Scientist: The target is the cell division protein SepF from Propionibacteriaceae: MTQPRNIVVFHPTSYRESRAVGEHFRAGDVVVLDLTAMDAEPMHRLVDFVSGLVFGLQGNIDRVSAYVLVLAPPGVTAIDDVEHLTGSFYNQS

The starting nanobody, numbered sequentially along its chain, is: QLQLVESGGGLVQAGGSMRLSCAASRNILLYDVGWHRQAPGKQRELVAKIAFQRINYADSVKGRFTISRDNTKNTVYLQMNSLKVEDTAVYYCAAFDYRDGRSYWGQGTQVTVSS

Predicted complex (target, then binder):
């Protein structure tokens, strides 16, 4: 039986939060990362980590604003689903 | 600091196809990325860009060129089909960092389309 998905929002200030991000994503949660408060180098490390994690677990990762990433687990790949969850609009041509 | 290196340019006949690659020195997910070109005697112009999941093309290349990126390879691509002589230019990879407002540019790769 498929459990309901949670949406978890992180406002990381350091790379130390990478583990919690990974645990939630592996558990099937949609993860929203607001990187606004991070220094550049830890931010790049975190982005590298989550990019690799999402690739390895066959999810999707998208930048929905200048500092905000959304990590969608397998089965949550539609832009519409992510857009409704975040309230953001993107993919305009 | 971000470094960009273009490759894939060269000589191609009109009507042909060519794929340009742009290798970035780090993950490009946080950057707007794109391709610009400069023909002899002309100003540099935007060809294609990816910003916030949006893709924009210059009118002159719509339907013929496709921009894409592979974040696992830190690479941006420009697939160019149905090439025309007027597509002859030096093509530059570019990235924009919203955090500091800086643009980063590669050295360019020459594309020459012969009739």

Colleague: All the structures and binding effects here come from computation, not measurement.

Scientist: Where does a candidate with binder replacements F52→V and Y98→K land relative to the start?

Colleague: Above it in predicted binding, so it becomes the reference, the design we build on. In CDR2, V52 keeps phenylalanine's packing against target R63, V64 and S65 but gives up A66. In CDR3, K98 also leaves target A66 and only grazes Y67. Binder L30 and Y31 gain packing on target R63 and H44, respectively. The loops may settle better with less aromatic bulk, but neither replacement can be credited alone.

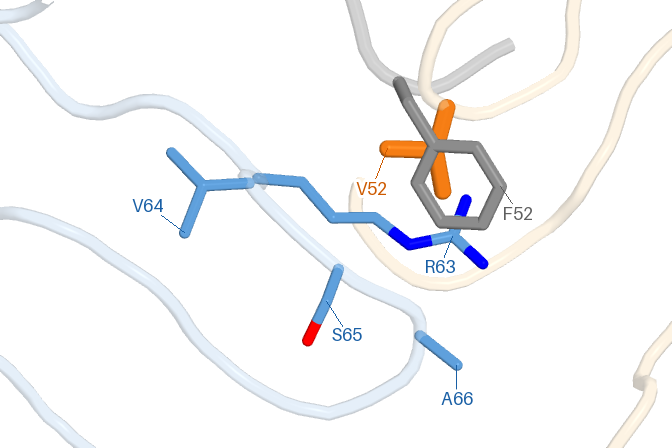
F52→V beside target R63, V64, S65 and A66, with the old side chain gray, the new one orange and target residues blue. Here and below, any dashes link polar atoms that lie close in one sampled model; the discussion ignores those that don't recur across predictions.

Scientist: What's the predicted effect of L30→W on binding?

Colleague: Negative, strongly. In CDR1, L30 nestles among target L35, M43, V47, R63 and L69, and makes a backbone hydrogen bond to R63. With tryptophan, no reliable binding arrangement emerges. Its double ring is probably too large for this mostly hydrophobic pocket.

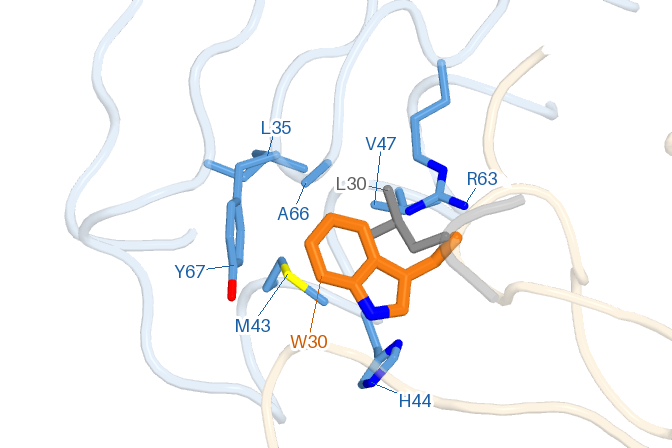
L30→W with target L35, M43, V47 and R63.

Scientist: Do L30→I and D32→Y together reduce the expected affinity?

Colleague: Yes, they reduce it. Isoleucine keeps target M43 and R63 but loses L35, V47 and L69, perhaps because it branches closer to the backbone. Further along CDR1, tyrosine trades D32's salt bridge with target R63 for packing.

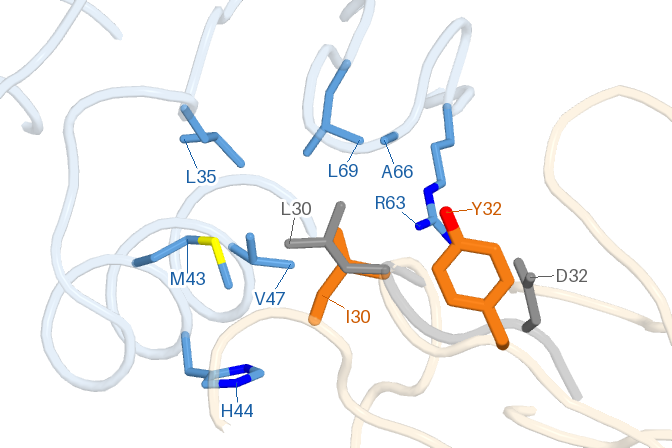
L30→I and D32→Y with target L35, M43, V47, R63 and L69.

Scientist: Where does D32→Y alone land relative to the reference?

Colleague: Below it, as modelled. The salt bridge disappears, and the ring only brushes target R63 and A66. Binder R26 gains a salt bridge with target D48, but that apparently cannot compensate for leaving the target's arginine without its acidic partner. Since this replacement is costly by itself, isoleucine's share in the previous result remains uncertain.

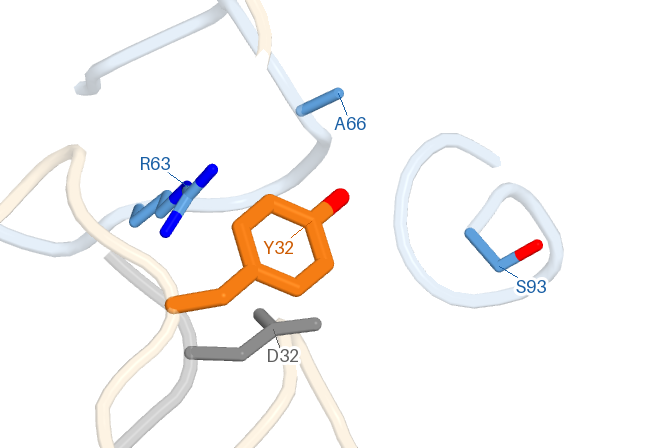
D32→Y near target R63, A66 and S93.

Scientist: What's the computed effect of L30→F with Y31→F?

Colleague: Very negative. In the reference, L30 fills the pocket while its neighbour Y31 rests on target H44 and makes a backbone hydrogen bond to R63. The candidate cannot be placed convincingly on the target, and this pair cannot separate adding a ring at 30 from removing a hydroxyl at 31.

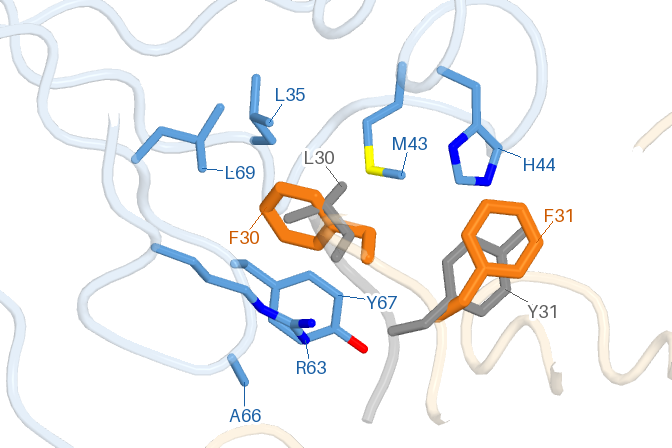
L30→F and Y31→F with target M43, H44, R63 and L69.

Scientist: Does L30→F by itself reduce predicted affinity?

Colleague: Yes, sharply. Again there is no dependable complex, even with binder Y31 intact. Together with the tryptophan result, this suggests that hydrophobicity is not enough: the pocket seems to accept leucine's compact, branched shape and exclude a broad, rigid ring.

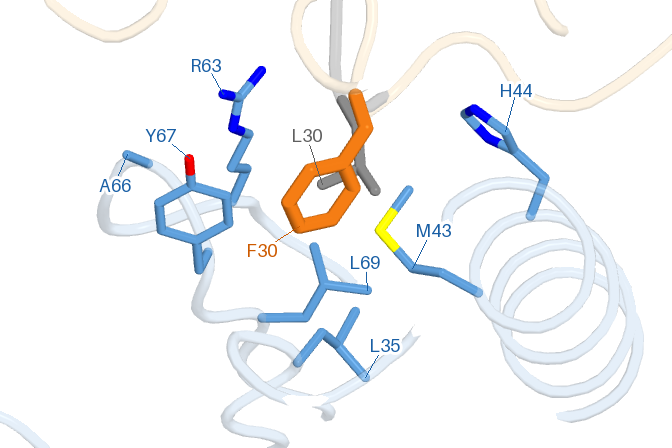
L30→F with target L35, M43, R63 and L69.

Scientist: Where does the candidate with Y31→M and R99→L land?

Colleague: Below the reference in predicted binding. M31 loses tyrosine's packing on target H44 and the backbone bond to R63. In CDR3, L99 keeps arginine's contacts with target M43 and Y67 and adds H44, though its side chain has no charge and cannot hydrogen-bond. Either replacement could be responsible.

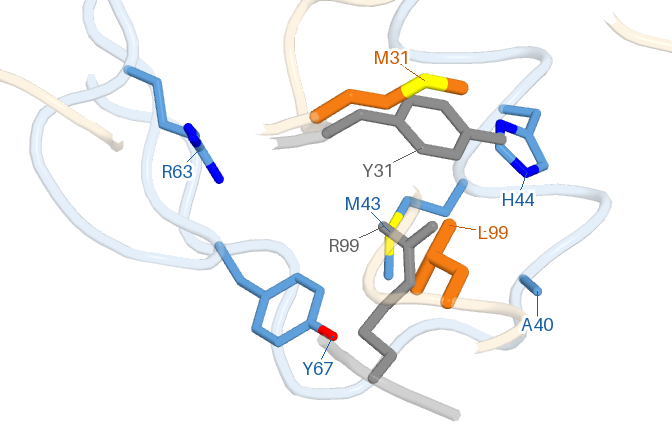
Y31→M and R99→L with target M43, H44, R63 and Y67.

Scientist: What is D32→E expected to do to binding?

Colleague: Weaken it. Glutamate keeps the negative charge, yet forms no lasting target contact. Besides the salt bridge, target R63 loses its backbone bond with binder Y31 and its packing with binder V52. The extra methylene probably misplaces the carboxylate, so reach appears to matter along with charge.

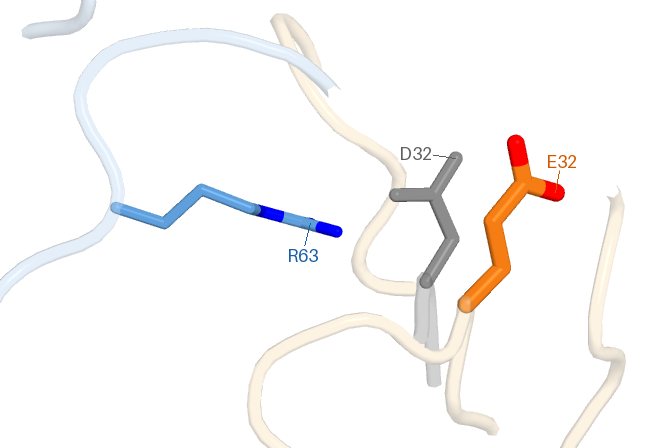
D32→E beside target R63.

Scientist: Do L29→G and L30→V lower the modelled affinity?

Colleague: Yes, greatly. In the reference, CDR1's L29 lies against target V47, I61 and L69, extending the hydrophobic contact made by binder L30. The candidate finds no trustworthy fit. Glycine removes a side chain and loosens the backbone, while valine shortens its neighbour, so together they plausibly strip away the loop's anchor.

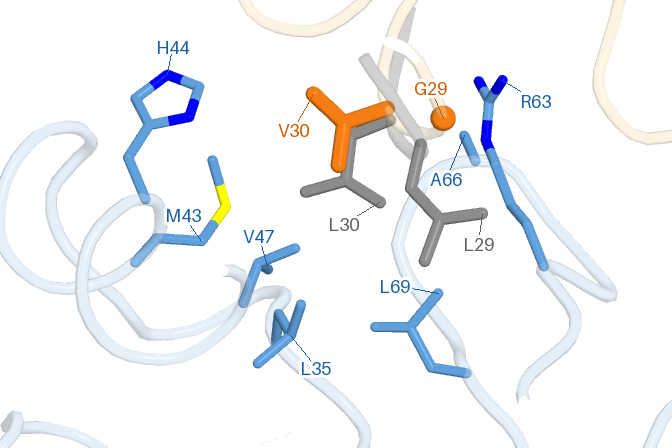
L29→G and L30→V laid onto the reference's pose, near target L35, M43, V47 and L69.

Scientist: Where does S103→T land relative to the reference?

Colleague: Above it, by prediction, and it becomes the new reference. Neither serine nor threonine at this CDR3 position touches the target consistently, so the contacts don't explain the gain.

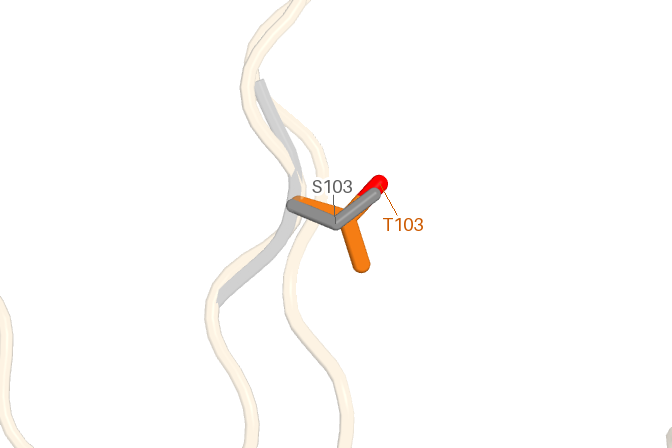
S103→T, with no target residue close enough to draw.

Scientist: What's the predicted effect of L29→R with L30→F?

Colleague: Heavily negative. The reference's leucines cover the hydrophobic patch, with L30 now also reaching target Y67, whereas this candidate has no credible bound position. Burying arginine's charge near target V47 and I61 is probably unfavorable, but L30→F was already very damaging alone, so arginine's own cost is unknown.

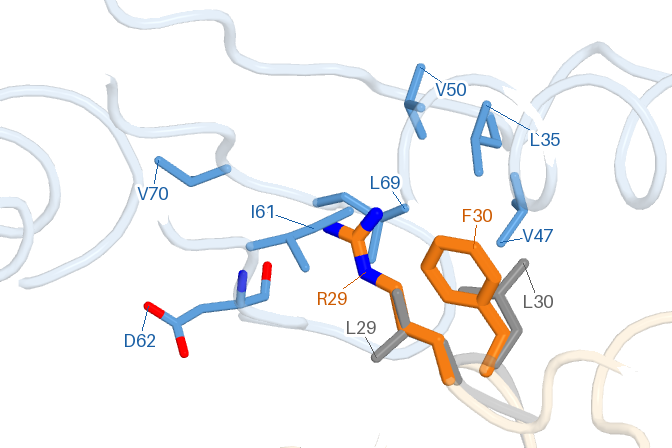
L29→R and L30→F laid onto the reference's pose, near target L35, V47, I61 and L69.

Scientist: Does N27→V reduce the computed affinity?

Colleague: Yes, it reduces it. CDR1's N27 hydrogen-bonds to S51 on a target helix. Valine packs against target D48 and S51, but its side chain cannot make that bond, and binder L29 loses contact with target V47. This spot seems to prefer a polar partner.

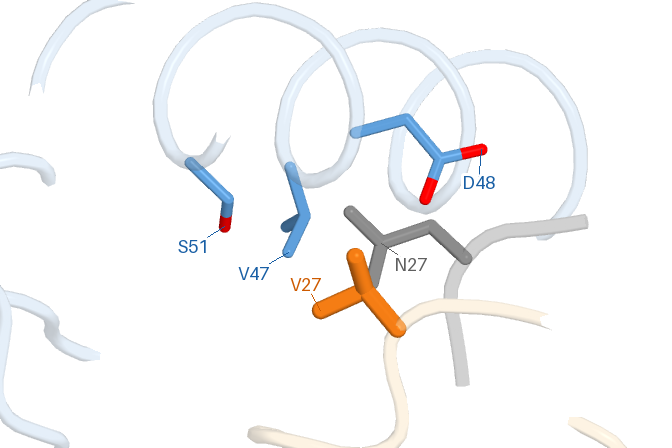
N27→V with target V47, D48 and S51.

Scientist: Where does the Q53→R candidate land?

Colleague: On par in predicted binding, so the reference keeps glutamine. In CDR2, Q53 only skims target R63 and V64, while arginine forms salt bridges with target D62 and E83. Those attractions may merely repay the cost of shedding water and immobilizing a long side chain.

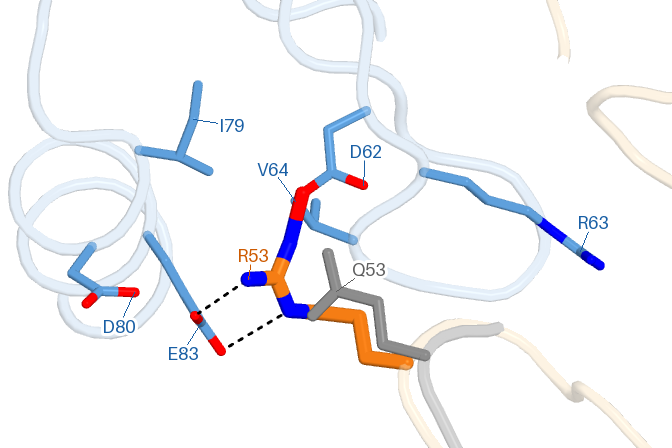
Q53→R with target D62, R63, V64 and E83.

Scientist: What's the modelled effect of A51→E?

Colleague: Positive, and this candidate takes over as the reference. Neither residue at this CDR2 position makes a stable target contact, which leaves the improvement unexplained.

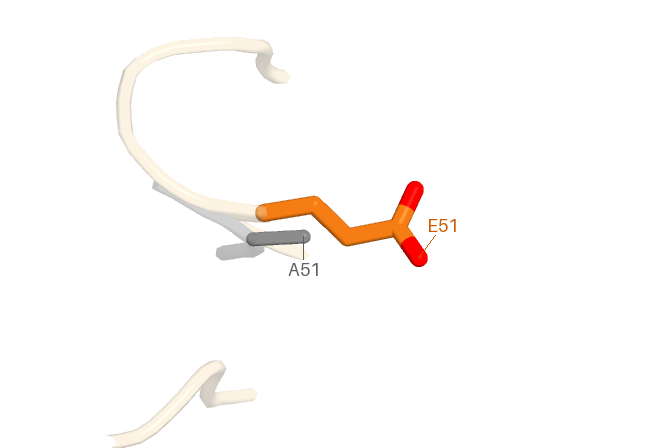
A51→E, with no target residue near enough to show.

Scientist: Does V52→Q reduce the expected affinity?

Colleague: Yes, by a lot. Glutamine still lies against target R63 and S65 but loses V64, which both valine and phenylalanine contacted. Binder L30 also loses its backbone bond to target R63 and its packing on Y67. A polar amide may sit poorly against this strand and disturb CDR1's fit as well.

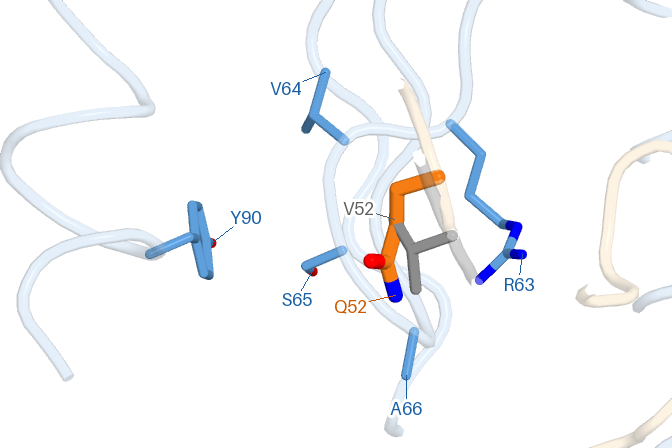
V52→Q with target R63, V64, S65 and A66.

Scientist: Where does N27→V land now that the reference carries E51?

Colleague: Below it again in the predictions. As before, packing replaces the hydrogen bond to target S51, and binder L29 slips off target V47. Both times, binder R26 gains a salt bridge with target D48 without rescuing the candidate, which strengthens the case for asparagine.

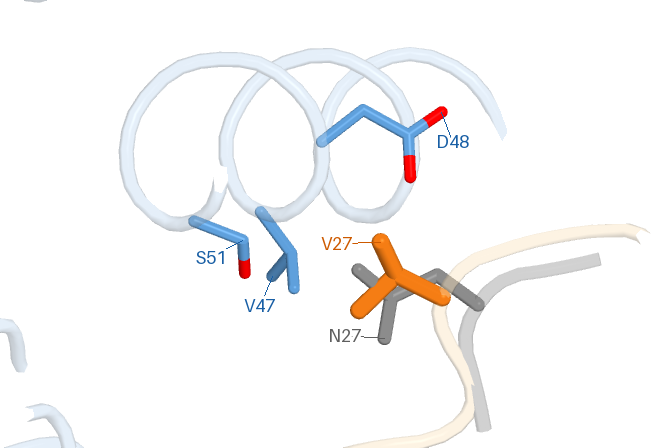
N27→V beside target V47, D48 and S51.

Scientist: What's the computed effect of Y31→D with V52→F?

Colleague: Strongly negative. In the reference, Y31 makes a backbone bond to target R63 and V52 lies along target R63 to S65, but the candidate cannot be positioned with confidence. The starting design accommodated F52, which casts suspicion on the new charge beside the binder's leucines. Still, the surrounding sequence has changed, and neither replacement is isolated here.

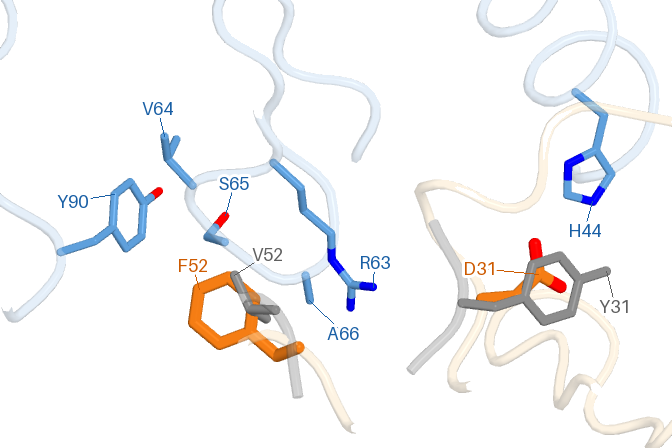
Y31→D and V52→F with target H44, R63, V64 and S65.

Scientist: Which design comes out best overall?

Colleague: The one carrying F52→V, Y98→K, S103→T and A51→E. Its predicted binding is far better than the starting design's, with moderate confidence in the modelled interface. Its sequence is: QLQLVESGGGLVQAGGSMRLSCAASRNILLYDVGWHRQAPGKQRELVAKIEVQRINYADSVKGRFTISRDNTKNTVYLQMNSLKVEDTAVYYCAAFDKRDGRTYWGQGTQVTVSS

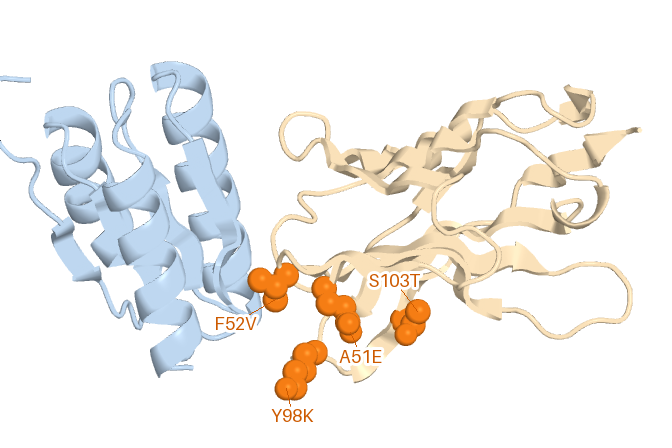
The final complex, with the target pale blue, the binder pale orange and side chains that differ from the start as orange spheres.

Scientist: So what does this target want from a binder?

Colleague: The predictions favor a CDR1 anchored by two leucines: L29 against target V47, I61 and L69, and L30 in the pocket lined by target L35, M43, V47 and L69. They also favor a close hold on target R63, through backbone bonds from binder L30 and Y31 and a salt bridge from the short, acidic D32.

Around that core, they favor a hydrogen-bonding asparagine at binder position 27, facing target S51, and a compact hydrophobic residue at 52, along the target's strand. Binder R99 contacts target M43 and Y67, though neither it nor binder Y31 is replaced alone. E51 and T103 help without steady contact.

The predictions argue against aromatic rings at binder position 30, trimming both leucines, glutamate or tyrosine at 32, valine at 27 and glutamine at 52. They reward preserving the fit of this core more than adding salt bridges around it.